A surface that mixes aliphatic side chains with aspartates poses a chemical problem: a binder must cover the nonpolar groups without depriving nearby carboxylates of hydrogen bonds. The site considered here, on a bacterial 8-oxo-dGTP diphosphatase, was such a surface, formed from strands, a helix and the C-terminal tail. The binder was a nanobody.

Target sequence: MGHDDSAAATTRRVHVVAAVIHDGSRLLACRRRRDLSAGGRWEFPGGKVEPGEDAVEALRREIGEELGVDISVGSPLVRSGTVVAATLIDLECRWARLNGPAPTRSSDHDRLRWVDRDELSGFDWCTPDLDAVALLRDGALAPD

Starting nanobody: EVQLVESGGGLVQAGGSLRLSCVASGINVNLYIMAWYRQPPGNERDWVATIYGDRTFYADSVKGRFTVSRDNAKNTLYLQMNSLEPEDTATYYCWDLRKYIWGQGTLVTVSS

Predicted structure:
């Protein structure tokens, strides 16, 4: 089915990666700073894939920049599109594990929470993250 | 206990099509959240597609060419692969995301 029959002649597409950082059954959720777009909403941390990067490189770079930690990037959990203000946000969520101590600060987030899966429904998630949240709430596990 | 058995692989010319099957058997079989992965020769496993209830999700490299579907009456997951390219050559695995269960794989070879 995946065809572009949207009415717009062009919808700008942005490839974004996000890390589902897990430690046992818990997942790291991050609340966006209030002065950013969608401020106060929760997301899995990440950012745009830049020219010349693959998804794994981009995700390690973004997590390093935002959270100051290194991760081992695993398999995709889900990749799905959300249209936000005439841009197609093509979000690729991947499993990830910390290579060291957990982050305590973020340049882009004012709150970091380790959450159980049954807590996920209580958060006001950014729209692009909702497909990942649904899969996680329903019990999806990392394949590796 | 659930077991997954993939089938339908084989040798096919570029531009051709194959349909892979993954038959699940055992107690309390549930195909609600399932995925296809593939492992190209000498490389790590790559995600191909996920089916979650009525929703489907695809890797960018296969979108528009591959379709995942499910027949719950037969406890079978399918992957329809069209417009096959040599880069699609791999062993294809189905995987139950909630149970850490992999099948044994079925080999697809796409010749140019």
């Amino acid at each position: 089915m995946g065809h572009d029959d949207s009415a717009a002649a062009t919808t700008r597409r942005v490839h974004v990666v996000a890390a589902v950082i897990h430690d046992g059954s818990r997942l790291l959720a991050c609340r966006r700073r209030r002065d950013l777009s969608a401020g106060g909403r929760w997301e899995f941390p990440g950012g745009k894939v830049e020219p010349g990067e693959d998804a794994v490189e981009a995700l390690r770079r973004e997590i390093g920049e935002e959270l100051g930690v290194d991760i081992s990037v695993g398999s995709p959990l889900v990749r799905s599109g959300t249209v936000v203000a005439a841009t197609l946000i093509d979000l690729e969520c991947r499993w990830a594990r910390l290579n060291g101590p957990a982050p305590t600060r973020s340049s882009d987030h004012d709150r970091l929470r380790w959450v159980d899966r049954d807590e996920l429904s209580g958060f006001d998630w950014c729209t692009p993250d909702l497909d990942a949240v649904a899969l996680l709430r329903d019990g999806a596990l990392a394949p590796d | 206990e659930v077991q997954l058995v993939e089938s339908g692989g084989g040798l096919v010319q570029a531009g051709g099509s194959l349909r892979l099957s993954c038959v699940a058997s055992g107690i309390n079989v549930n195909l609600y959240i399932m995925a296809w992965y593939r492992q190209p020769p000498g490389n790590e496993r790559d995600w191909v597609a996920t089916i979650y209830g009525d929703r489907t999700f695809y890797a960018d490299s296969v979108k528009g060419r591959f379709t995942v579907s499910r027949d719950n009456a037969k406890n079978t997951l399918y992957l329809q692969m069209n417009s096959l390219e040599p880069e699609d050559t791999a062993t294809y695995y189905c995987w139950d995301l909630r149970k850490y269960i992999w099948g044994q794989g079925t080999l697809v070879t796409v010749s140019s």

All structures and effects on binding were computed, not measured, and may be mistaken. Residues are numbered sequentially along each chain, not by an antibody scheme.

In the starting model, CDR2 met the target's helix and a neighbouring strand, CDR3 ran along the tail, and framework residues touched both strand and tail. Each trial mutated the incumbent, the best nanobody so far, and was judged against it.

Trial 1, Tyr52Phe, was predicted to be deleterious. Tyr52, in CDR2, had rested against target Ala134, Leu135 and Asp138, hydrogen bonding to Asp138 and the Ala134 backbone. The variant could not be placed reliably on the target. Since phenylalanine lacks only the hydroxyl, the polar contacts probably mattered.

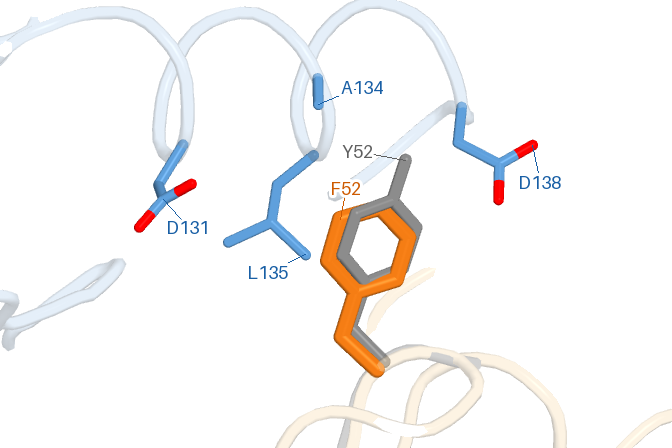
Tyr52Phe is shown with the old side chain in gray, the new in orange, and target Asp131, Ala134, Leu135 and Asp138 in blue. Dashes in these pictures mark polar contacts in a single prediction; the discussion ignores those that don't recur across predictions.

With Arg98Tyr, in trial 2, predicted binding was reduced. The CDR3 arginine had lain against target Gly139, and the variant's binding mode was uncertain. A rigid, neutral ring may suit the acidic end of the helix less well than a flexible cation.

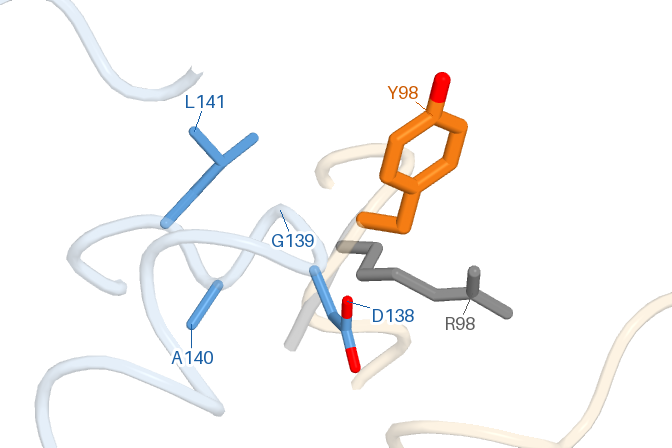
Arg98Tyr is shown beside target Asp138, Gly139, Ala140 and Leu141.

Trial 3 introduced Leu97Asn, and the modelled interface deteriorated. Leu97, in CDR3, had contacted target Ala140 while its backbone hydrogen bonded to that of target Leu141. Asparagine may have been too short to preserve that packing, although no dependable complex emerged to confirm this.

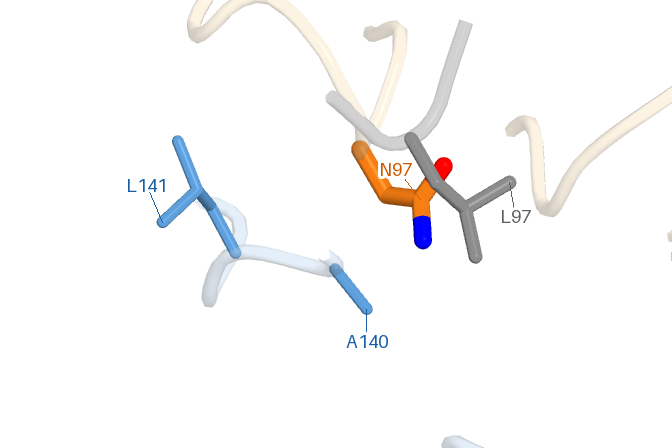
Leu97Asn is shown with target Ala140 and Leu141.

In trial 4, Phe57Ser was predicted to be harmful. The CDR2 ring had bridged the target's strand, at Val78 and Ser80, and its helix, at Asp131. Serine offers little surface to span that gap, which may explain why the variant had no well-defined position.

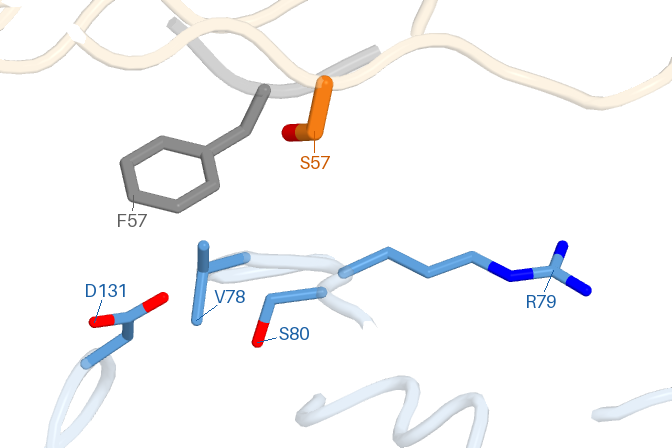
Phe57Ser is shown near target Val78, Arg79, Ser80 and Asp131.

Trial 5 introduced Val29Ser, and the modelled interface improved. Neither residue at this CDR1 position touched the target consistently, so the contacts did not explain the gain. The Ser29 design became the incumbent.

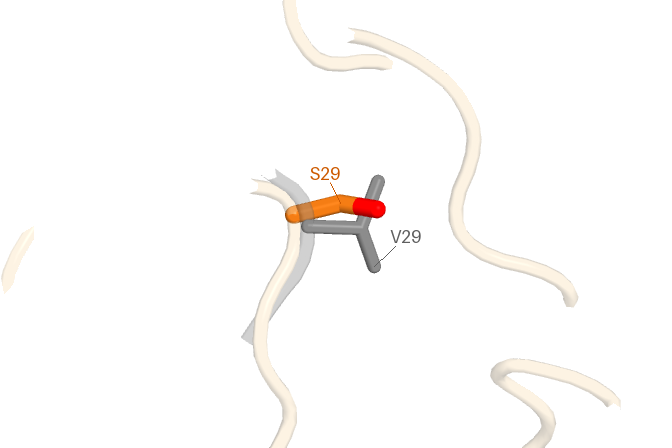
Val29Ser is shown with no target residue close enough to draw.

Leu97Gln, in trial 6, was predicted to be strongly deleterious. It put an amide where leucine had met the methyl group of target Ala140, and the complex became poorly defined. In this background, the polar group apparently could not compensate for the lost hydrocarbon.

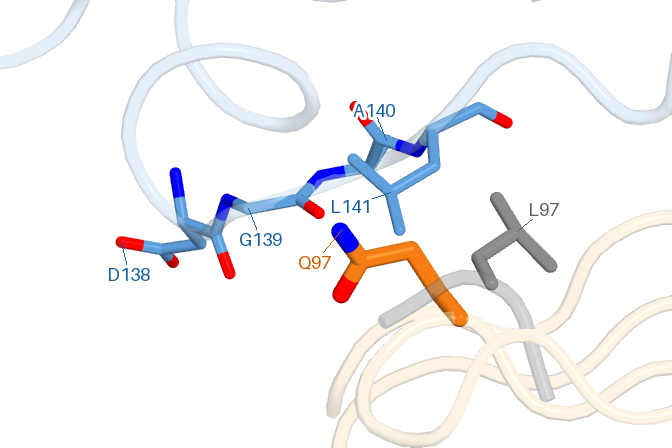
Leu97Gln is laid onto the earlier design's pose, beside target Asp138, Gly139, Ala140 and Leu141.

Trial 7 combined Tyr52Leu/Lys99Arg, and predicted binding was greatly reduced. Leucine could not reproduce the tyrosine's hydrogen bonds to the helix, whereas Lys99 of CDR3 had only grazed target Leu141. Position 52 was therefore the likelier cause, but this trial, which yielded no reliable structure, could not separate the mutations.

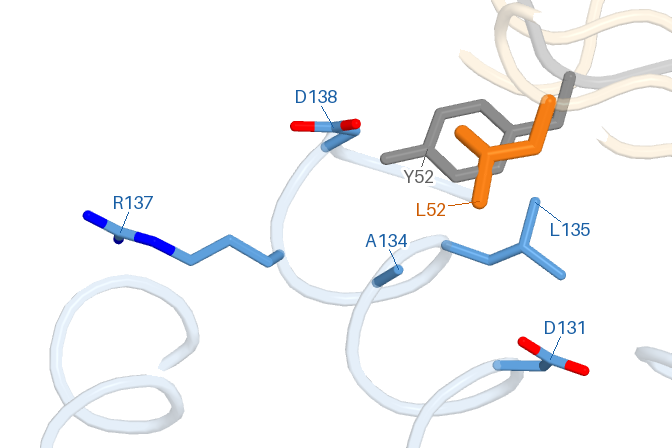
Tyr52Leu is shown with target Ala134, Leu135, Arg137 and Asp138.

The modelled interface deteriorated sharply with Tyr52Lys/Leu97Pro in trial 8. Lysine could in principle pair with target Asp138, but has no ring to lay against the helix. Proline constrains the main chain and lacks an amide hydrogen, so it might have disturbed the backbone pairing with target Leu141. Either change could have left the binding mode unresolved.

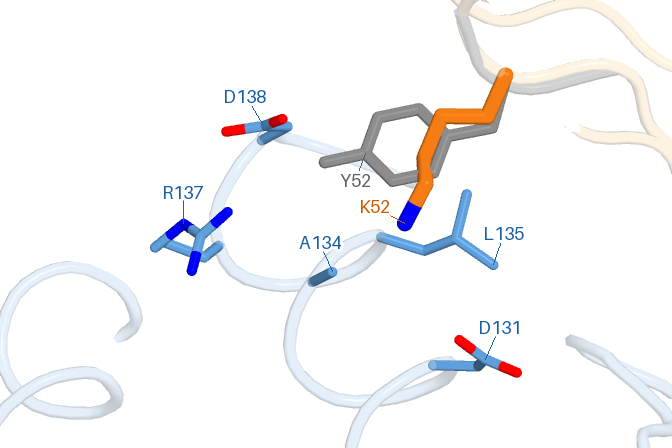
Tyr52Lys is laid onto the earlier design's pose, near target Ala134, Leu135, Arg137 and Asp138.

Trial 9, Tyr52Ile/Phe57Arg, was predicted to be very harmful. Together the mutations removed the CDR2 rings that had covered the helix and strand, and put a charge where phenylalanine had met target Val78. No convincing complex formed, and the share of each mutation was unknown.

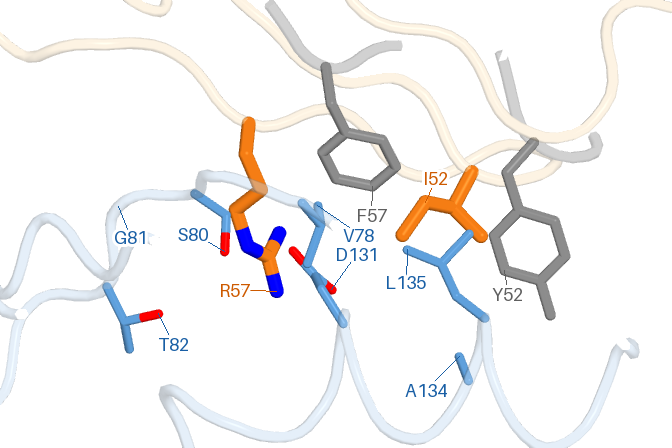
Tyr52Ile/Phe57Arg is shown with target Val78, Ser80, Asp131, Ala134 and Leu135.

In trial 10, Arg98Lys was predicted to be deleterious. Lysine kept the contact with target Gly139 and added a hydrogen bond to the backbone of target Asp138. Meanwhile, binder Tyr100 lost contact with target Leu141 and reached target Asp144. Exchanging a nonpolar neighbour for an acidic one may have cost more than the new bond returned.

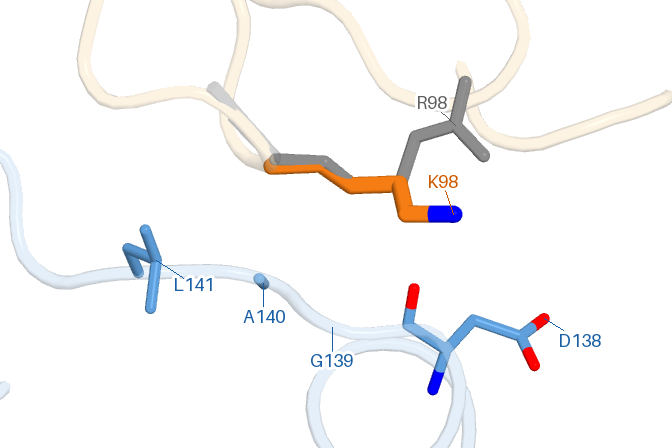
Arg98Lys is shown beside target Asp138, Gly139, Ala140 and Leu141.

With Tyr52Ile/Arg98Phe, in trial 11, predicted binding was much reduced. Hydrocarbon replaced both the hydroxyl that had bonded to target Asp138 and the cation beside target Gly139. The variant's placement was uncertain, but the pair plausibly left this end of the helix short of polar partners.

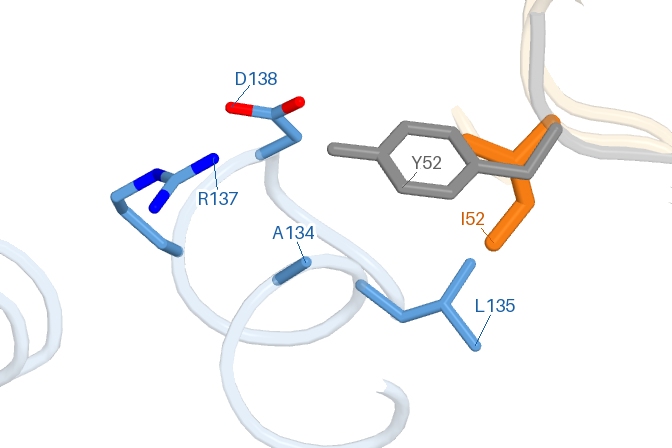
Tyr52Ile is laid onto the earlier design's pose, with target Ala134, Leu135, Arg137 and Asp138.

Trial 12 introduced Phe57Ile, and the modelled interface deteriorated severely. Isoleucine preserved hydrophobicity, yet like serine it gave no trustworthy complex. The surface formed by target Val78, Ser80 and Asp131 seemed to call for the reach and flatness of a ring.

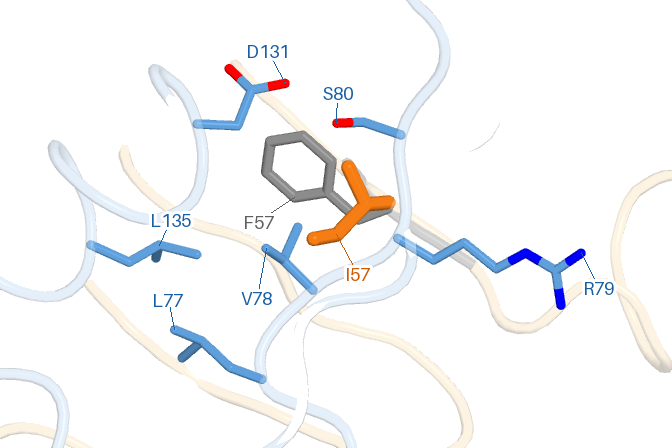
Phe57Ile is laid onto the earlier design's pose, near target Val78, Ser80, Asp131 and Leu135.

Tyr58Val/Leu97Trp, in trial 13, was predicted to be strongly deleterious. Tyr58 of CDR2 had merely brushed target Arg79, while Leu97 had sat directly against the tail. A bulky indole could have crowded target Ala140 and Leu141, but without a reliable structure or either single mutant this remained conjecture.

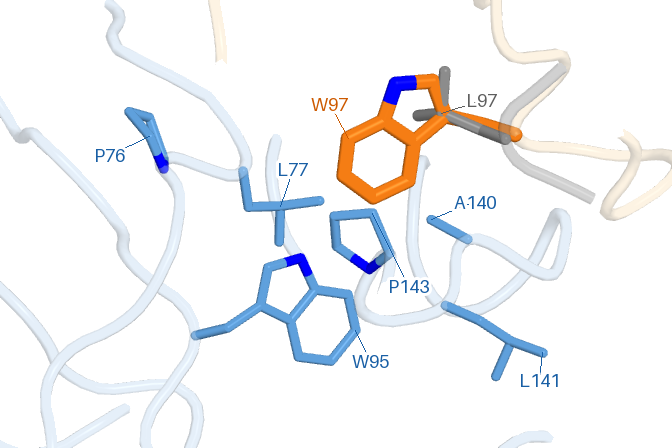
Leu97Trp is shown among target Pro76, Leu77, Ala140, Leu141 and Pro143.

Trial 14 made Tyr52Leu alone, and predicted binding was greatly reduced. With neither ring nor hydroxyl facing target Ala134 and Asp138, the nanobody again found no settled position. This mutation was thus sufficient for a large loss, without the Lys99Arg of trial 7.

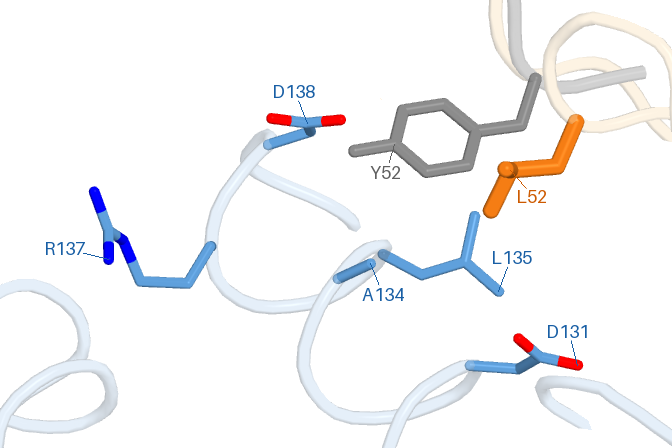
Tyr52Leu is shown against target Asp131, Ala134, Leu135 and Asp138.

Trial 15, Tyr52His, was predicted to be strongly beneficial. Histidine retained the packing against target Ala134, Leu135 and Asp138 and the hydrogen bond to Asp138. The bond to the Ala134 backbone disappeared and was evidently dispensable. A smaller polar ring may have met the aspartate with less strain, though the contacts alone did not explain so large a gain. The incumbent now carried Ser29 and His52.

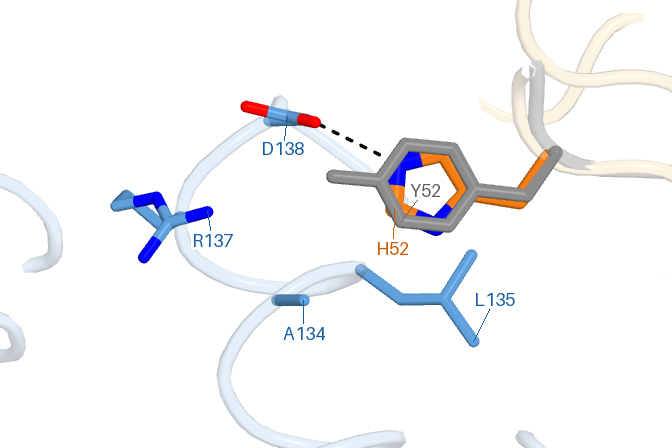
Tyr52His is shown with target Ala134, Leu135, Arg137 and Asp138.

In trial 16, His52Phe was predicted to be very harmful. Phenylalanine touched the same helix residues but could not hydrogen bond to target Asp138. Binder Tyr32 formed a bond to that aspartate instead, and binder Trp47 lost contact with target Val78. As in trial 1, a ring without a polar group appeared insufficient, even with a substitute donor nearby.

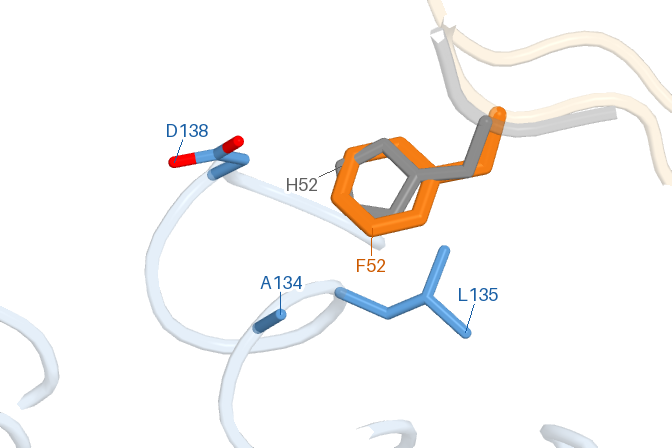
His52Phe is shown beside target Ala134, Leu135 and Asp138.

Trial 17 combined Leu97Gln/Arg98Lys, and predicted binding was improved. Gln97 kept the contact with target Ala140 and the backbone pairing with target Leu141, while adding packing against Leu141 and a further hydrogen bond to its backbone. Lys98 gave up arginine's contact with target Gly139 and bonded to the backbone of target Asp138, and binder Ile33 gained contact with target Ala140. Both mutations were retained. Each had been predicted to be deleterious alone, but with Tyr52 present, so the reversal could have reflected their pairing, the presence of His52, or both.

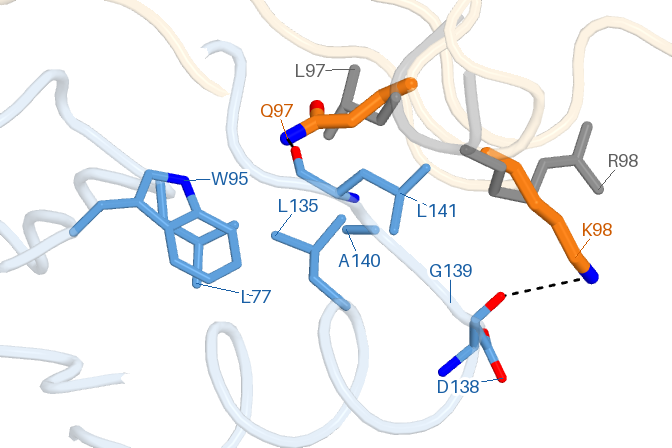
Leu97Gln/Arg98Lys is shown with target Asp138, Gly139, Ala140 and Leu141.

The best design overall was Val29Ser/Tyr52His/Leu97Gln/Arg98Lys. Its interface was modelled with confidence, and its predicted binding was greatly improved over that of the starting nanobody.

Final nanobody: EVQLVESGGGLVQAGGSLRLSCVASGINSNLYIMAWYRQPPGNERDWVATIHGDRTFYADSVKGRFTVSRDNAKNTLYLQMNSLEPEDTATYYCWDQKKYIWGQGTLVTVSS

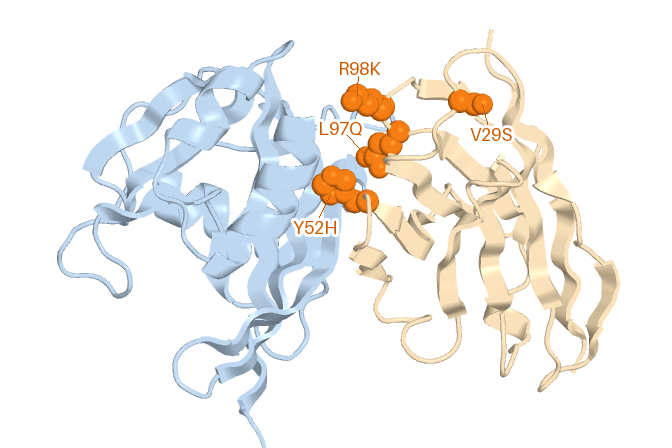
The final complex is shown with the target in pale blue, the binder in pale orange, and side chains that differ from the start as orange spheres.

Against this target's helix, the predictions favored a compact ring at binder position 52 that could hydrogen bond to target Asp138, with histidine preferred to tyrosine. They also favored phenylalanine at position 57, spanning helix and strand. Along the tail and the end of the helix, they favored CDR3 donors that reached the target's backbone, namely Gln97 and Lys98, although that benefit appeared only when both accompanied His52. Ser29 was preferred to valine without any evident interfacial role.

The rest of the modelled interface went untested. It included a salt bridge from binder Arg55 to target Asp131, binder Trp47 against the strand, and binder Tyr37, Trp95, Tyr100 and Trp102 around target Pro143. The predictions argued against purely nonpolar residues at binder position 52, small or branched replacements at 57, an aromatic ring at 98, and an amide introduced at 97 without the accompanying changes.